The binder covers a helix and its flanking loops on a transposase IS200-like domain-containing protein from Planctomycetia. This surface is largely hydrophobic at one end, carries charged side chains along the helix, and offers exposed backbone in the loops.

Target sequence: MNDSPLGLFITWTVYGTFLPGDARHWRHRIGGEQPSSAGLQRWHQERLVHPVILLDNKMRQLASDSIAEMTDFRDWTIWNIQARTNHVHVVVSAPGYAPALVRDQMKAQATRGLRRSFPVFVDRPVWTTKGDIQFLDTEADIETCVRYLSEAQDRKGRDQ

Starting design, a 64-residue minibinder: MEELREELFEDEEEYQLLYSLYNFYKLNGGSFEEAKDEFNEMRREASGEPASRESVERLKRILA

A model of the two together, with the target as the first chain:
Amino acid sequence: MNDSPLGLFITWTVYGTFLPGDARHWRHRIGGEQPSSAGLQRWHQERLVHPVILLDNKMRQLASDSIAEMTDFRDWTIWNIQARTNHVHVVVSAPGYAPALVRDQMKAQATRGLRRSFPVFVDRPVWTTKGDIQFLDTEADIETCVRYLSEAQDRKGRDQ
Amino acid sequence: MEELREELFEDEEEYQLLYSLYNFYKLNGGSFEEAKDEFNEMRREASGEPASRESVERLKRILA
């Protein structure tokens, strides 16, 4: 018997980059800020086996479309999907699937889509090895999470 | 299974990986070896590492 949470808030990042701090605090407003580790990031990037390849607009759209196509095939519900320059956010319901399997299948599908159109991704990692997963236990949790992500996106668009 | 989980999978990340493999196997049918091979290919595409031979053998013993 597989028990699944009602929804999952999943975030993963592009190879060679770090998770955004905002994704970890969507439920709470924190007066203090997460420490920046610019020195650690520079040290890490200098030791990478492959160069960092960030997502441009076409890559972001393709990643999102590839994920949505796979989730439609599996009859999963996507509540929100945002592919950004260095990370992807997905709020999804996938009953009966292990949460890490959901994350990895979406990452793999985005990789397949990206590699078909952008050969630069062939024979090298696209993403980091892991990805954050937060459980959403109620419909209200899902709604709040989606609203938070939508408000953050709107703020960024208005300020740019 | 929970008691064995606590004794055999002290690494939560390893436990989650093997639970994902088990779930994948039950959802997709076929032999365990076929499911394992497909799971590991998916993991590689997700920029993760395949399940180690040792971890797979531990899961097989638990499922037996």

The binder's first helix lies over target Tyr97, Ala98 and Leu101. Its second helix follows the target helix toward Arg112, and the loop after it meets target Trp127. All structures are predicted, and each outcome is computed from the modelled interface rather than measured. Every candidate makes substitutions in the template, the best binder so far.

The first candidate changes Arg43 to Gly and Ala46 to Glu, and ranks far worse. In the template, Arg43 forms a salt bridge with target Asp104, while Ala46 sits against target Asp104 and Lys107. The candidate has no reliable placement on the target. Glycine cannot keep the bridge, and glutamate would put a larger, negative side chain beside Asp104, so either could be responsible.

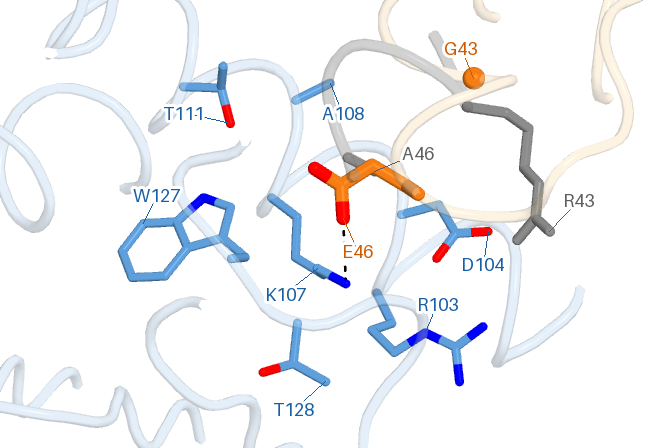
Arg43 to Gly and Ala46 to Glu near target Asp104 and Lys107, with old side chains gray, new ones orange and target residues blue. Here and below, any dashes link polar atoms that lie close in one sampled model; the text counts only contacts that most of the models share.

Changing Tyr19 to Gln and Asn23 to Ile is predicted to diminish binding. Gln19 still touches target Ala98. Ile23 keeps the asparagine's contacts with target Tyr97, Ala98 and Leu101, but loses its hydrogen bonds to the backbone of Gly96 and Ala98, which is the likelier cost.

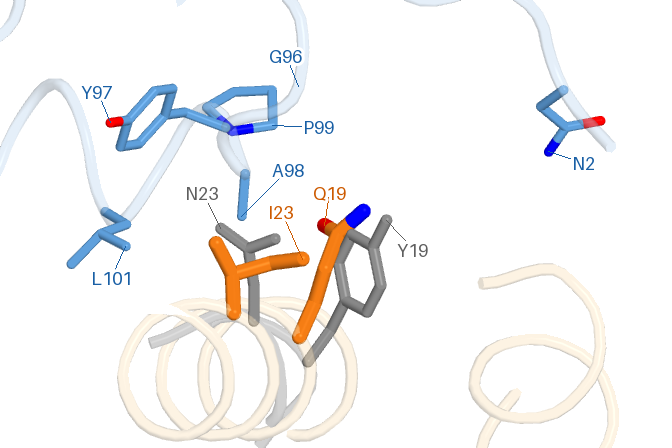
Tyr19 to Gln and Asn23 to Ile beside target Gly96, Tyr97 and Ala98.

With Tyr25 to Trp, the design ranks better and becomes the template. Neither ring at this first-helix position makes lasting contact with the target, so direct contacts do not explain the gain.

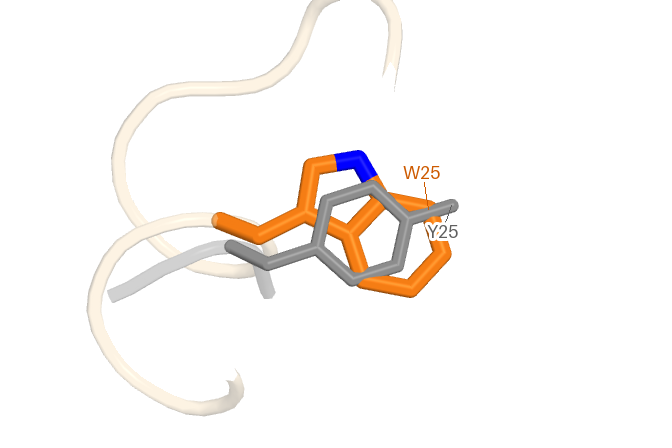
Tyr25 to Trp, with no target residue near enough to draw.

Shortening Glu13 to Asp, in the first helix, gives a candidate that ranks far worse. The salt bridge to target Lys130 disappears, the binder shifts, and its Asn23 no longer rests on target Leu101. The charge is unchanged, which suggests that the bridge needs glutamate's reach.

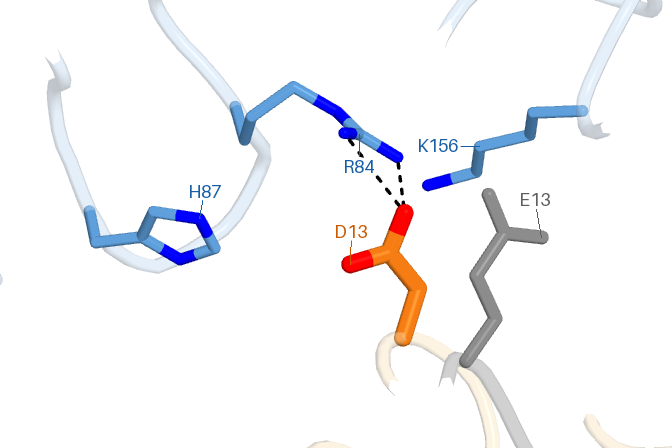
Glu13 to Asp, with the old binder overlaid on the new pose, near target Arg84, His87 and Lys156.

Together, Asn23 to Ala and Ser47 to Arg are predicted to diminish binding sharply. In the template, Asn23 bonds to the backbone of one target loop, and Ser47 to that of the other, at Val126 and Trp127. No dependable complex emerges. Alanine lacks the bonding amide and arginine may be too long for the serine's site, but their effects cannot be separated.

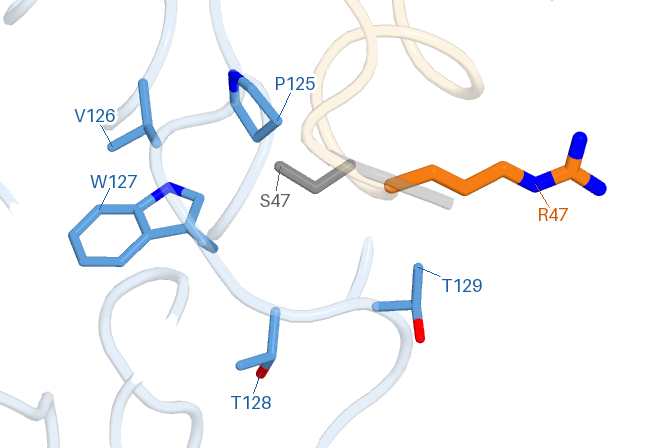
Ser47 to Arg beside the target loop from Pro125 to Thr129.

The next candidate combines Ser20 to Lys with Glu45 to Gln and ranks far worse. Ser20 lies against target Leu101 in the template, and Glu45 forms a salt bridge with target Arg112. The new arrangement is uncertain, although lysine could crowd the leucine and neutral glutamine would give up the charge pairing.

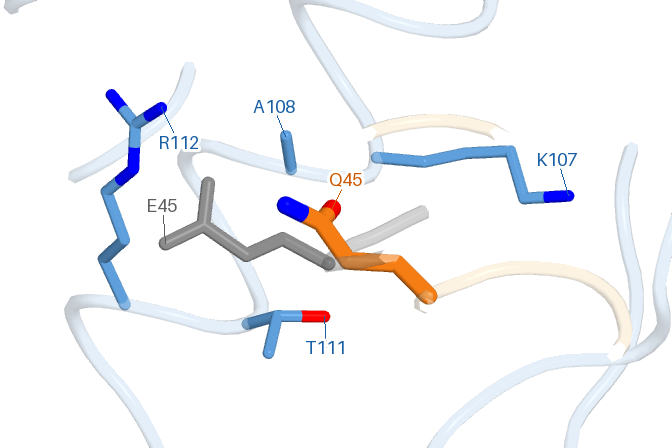
Glu45 to Gln, overlaid on the earlier pose, near target Ala108, Thr111 and Arg112.

Pairing Tyr19 to Gln with Ala51 to Val is predicted to boost binding, and both enter the template. Position 19 loses its contact with target Ala98, while the binder's Met1 settles against Gly96 and Ala98, perhaps using room the tyrosine leaves. Loop position 51 has no consistent target partner before or after. Neither substitution earns sole credit, but the result points further toward Ile23 as the trouble in the earlier Gln19 candidate.

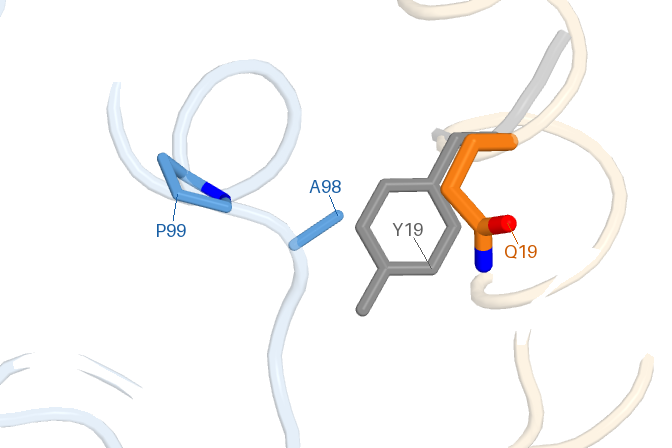
Tyr19 to Gln near target Ala98 and Pro99.

On its own, Ala46 to Ser ranks far worse. The alanine fits against target Asp104 and Lys107, with a backbone hydrogen bond to the lysine, whereas the serine version cannot be placed with confidence. Taken with the earlier glutamate, this suggests a tight site that tolerates little added size or polarity.

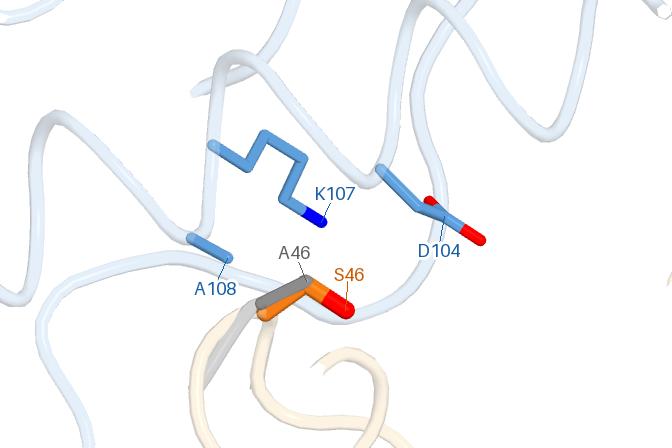
Ala46 to Ser among target Asp104, Lys107 and Ala108.

Trimming Arg43 to Ala is expected to diminish binding greatly. The salt bridge to target Asp104 goes and the binder moves, parting its Ser20 from target Leu101 and breaking the bond from Ser47 to target Val126. Although the arginine lies near the like charge of target Arg103, its bridge appears to outweigh any repulsion.

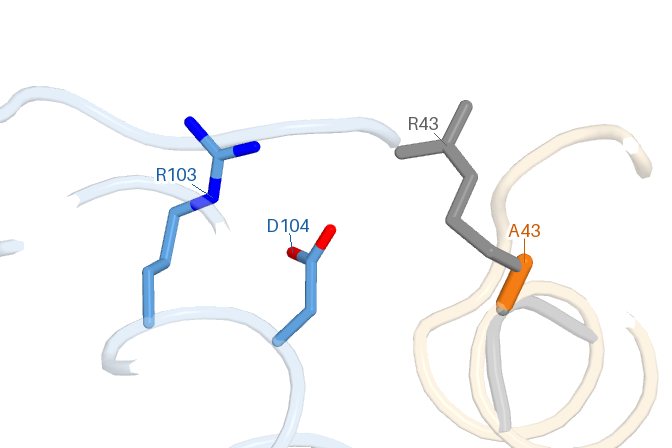
Arg43 to Ala beside target Arg103 and Asp104.

A candidate carrying Met1 to Thr and Gly48 to Ser ranks about the same, and the template stays. Thr1 gives up the methionine's contacts with target Gly96 and Ala98. Ser48 hydrogen-bonds to the backbone of target Thr129, which the loop glycine only grazes. The loss and gain may cancel, or both may matter little.

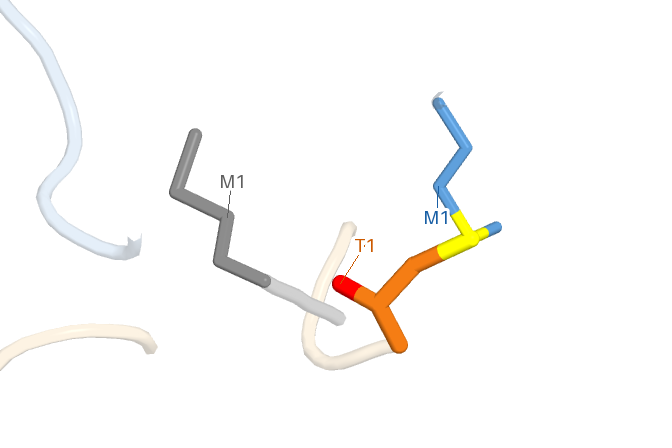
Binder Met1 to Thr, with the old binder overlaid on the new pose, near the target's own Met1.

Substituting Leu27 to Ile along with Glu34 to Lys makes the design rank better, and both are carried forward. Isoleucine leans on target Tyr97 as leucine does, and position 34, in the second helix, has no stable target contact with either charge. A subtler fit or altered electrostatics might help, but the contacts do not settle the cause.

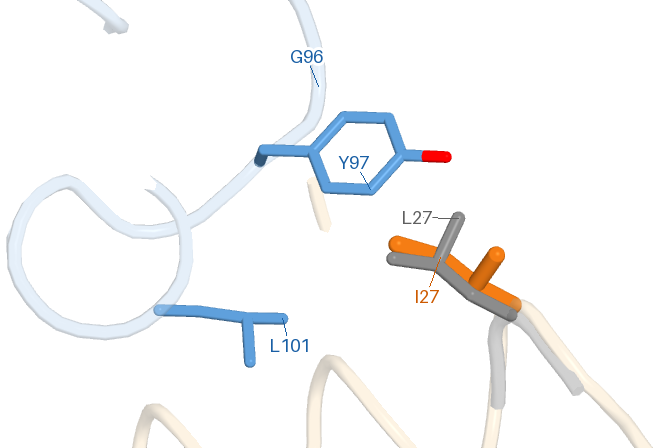
Leu27 to Ile near target Gly96, Tyr97 and Leu101.

Enlarging Ser47 to Trp is predicted to diminish binding severely. The serine nestles against target Trp127 and bonds to the backbone there and at Val126, while the candidate finds no convincing position. As with arginine at this site, a bulky side chain probably cannot reproduce the small hydroxyl's close approach.

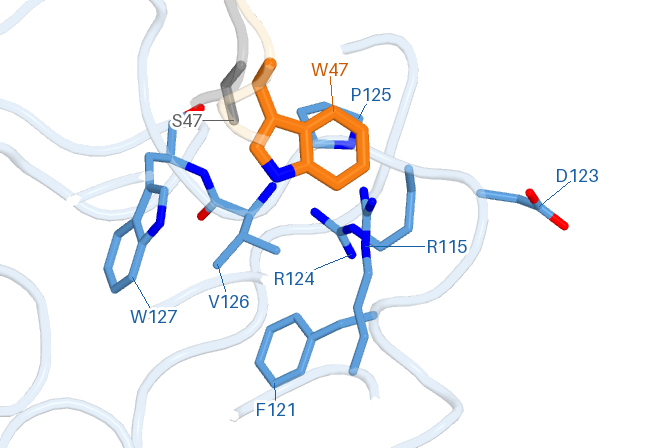
Ser47 to Trp, overlaid on the earlier pose, near target Pro125, Val126 and Trp127.

In the second helix, Met42 to His with Glu45 to Val ranks far worse. The template's Met42 lies across target Asp104 and Gln105, and Glu45 touches target Ala108 and pairs with Arg112. The modelled complex is too uncertain to show new contacts. Histidine may fit less readily than flexible methionine, while valine has no charge and suits helices less well.

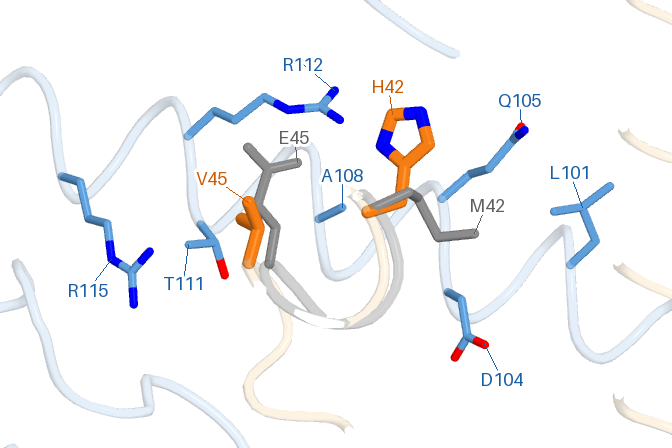
Met42 to His and Glu45 to Val, overlaid on the earlier pose, along target Asp104, Gln105, Ala108 and Arg112.

When Glu13 to Leu accompanies Arg43 to Ala, the candidate ranks far worse. Neither new side chain can keep the template's salt bridges to target Lys130 and Asp104, and no trustworthy placement results. This agrees with the earlier single substitutions at both positions.

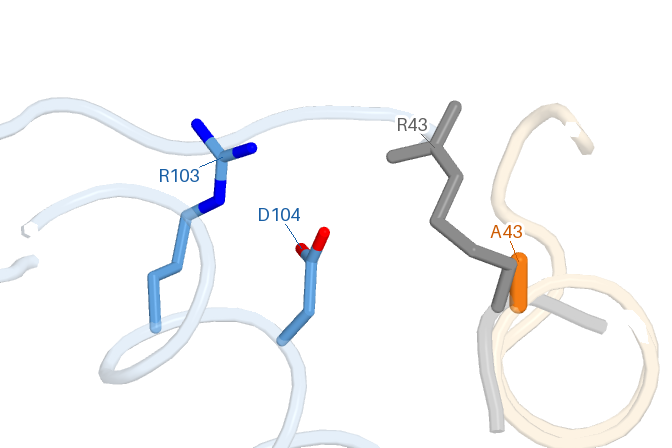
Arg43 to Ala, overlaid on the earlier pose, beside target Arg103 and Asp104.

Changing Glu13 to Gln and Asn23 to Glu is predicted to diminish binding by a wide margin. Gln13 has glutamate's length but no longer engages target Lys130. Glu23 merely brushes target Ala98 and Leu101 and loses the backbone bonds, plausibly because a carboxylate cannot donate hydrogen bonds. Binder Met1 and Ser20 also lose their packing against the target.

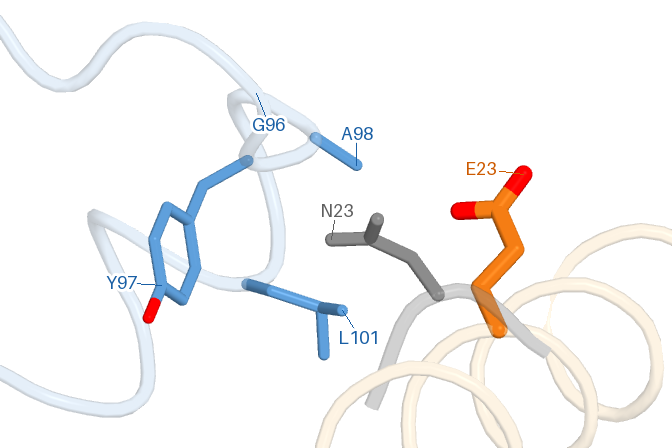
Asn23 to Glu near target Gly96, Tyr97, Ala98 and Leu101.

The combination of Phe24 to Tyr and Ile27 to Gln ranks far worse. The positions keep their respective contacts with target Leu101 and Tyr97, Gln27 adds a hydrogen bond to the backbone of target Gly96, and binder Glu45 gains packing against target Thr111. However, binder Ser20 comes away from Leu101, and Asn23 from Tyr97. Added polarity may unsettle this hydrophobic patch, though neither substitution is tested alone.

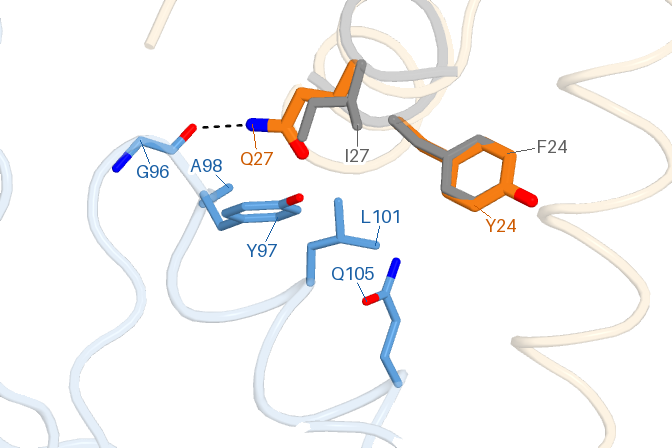
Phe24 to Tyr and Ile27 to Gln near target Gly96, Tyr97 and Leu101.

The best design overall carries Tyr19 to Gln, Tyr25 to Trp, Leu27 to Ile, Glu34 to Lys and Ala51 to Val. It ranks far better than the start, with a confidently predicted interface. Of the substituted residues, only Ile27 consistently touches the target. At the binder's N-terminus, Met1 rests on target Gly96 and Ala98, and Glu3 bonds to the backbone of target Asn2.

Final sequence: MEELREELFEDEEEYQLLQSLYNFWKINGGSFEKAKDEFNEMRREASGEPVSRESVERLKRILA

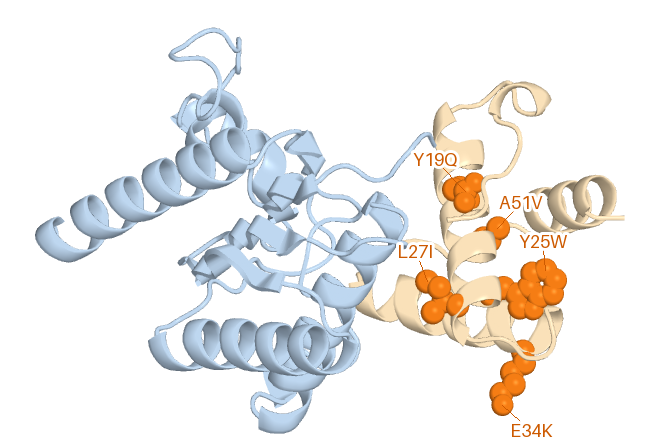
The final complex, with the target pale blue, the binder pale orange and side chains that differ from the start as orange spheres.

Against this target, the predictions favor a binder that covers Tyr97 and Leu101 with nonpolar side chains, here Phe24, Ile27 and Phe39, and bonds to the exposed loop backbones through an amide at position 23 and a small hydroxyl at 47. They also favor glutamate at 13 for target Lys130, arginine at 43 for target Asp104, and alanine at 46 where the helices meet. Binder Ser20, Met42 and Glu45, the partner of target Arg112, are worth keeping, although the evidence for them, as for positions 23, 24 and 27, comes only from paired substitutions, and Phe39 is untested. The predictions argue against shortening or neutralizing the salt-bridge partners, adding bulk at 46 or 47, and bringing more polarity to the hydrophobic patch. The predicted gains come from substitutions at the edge of this interface or away from it.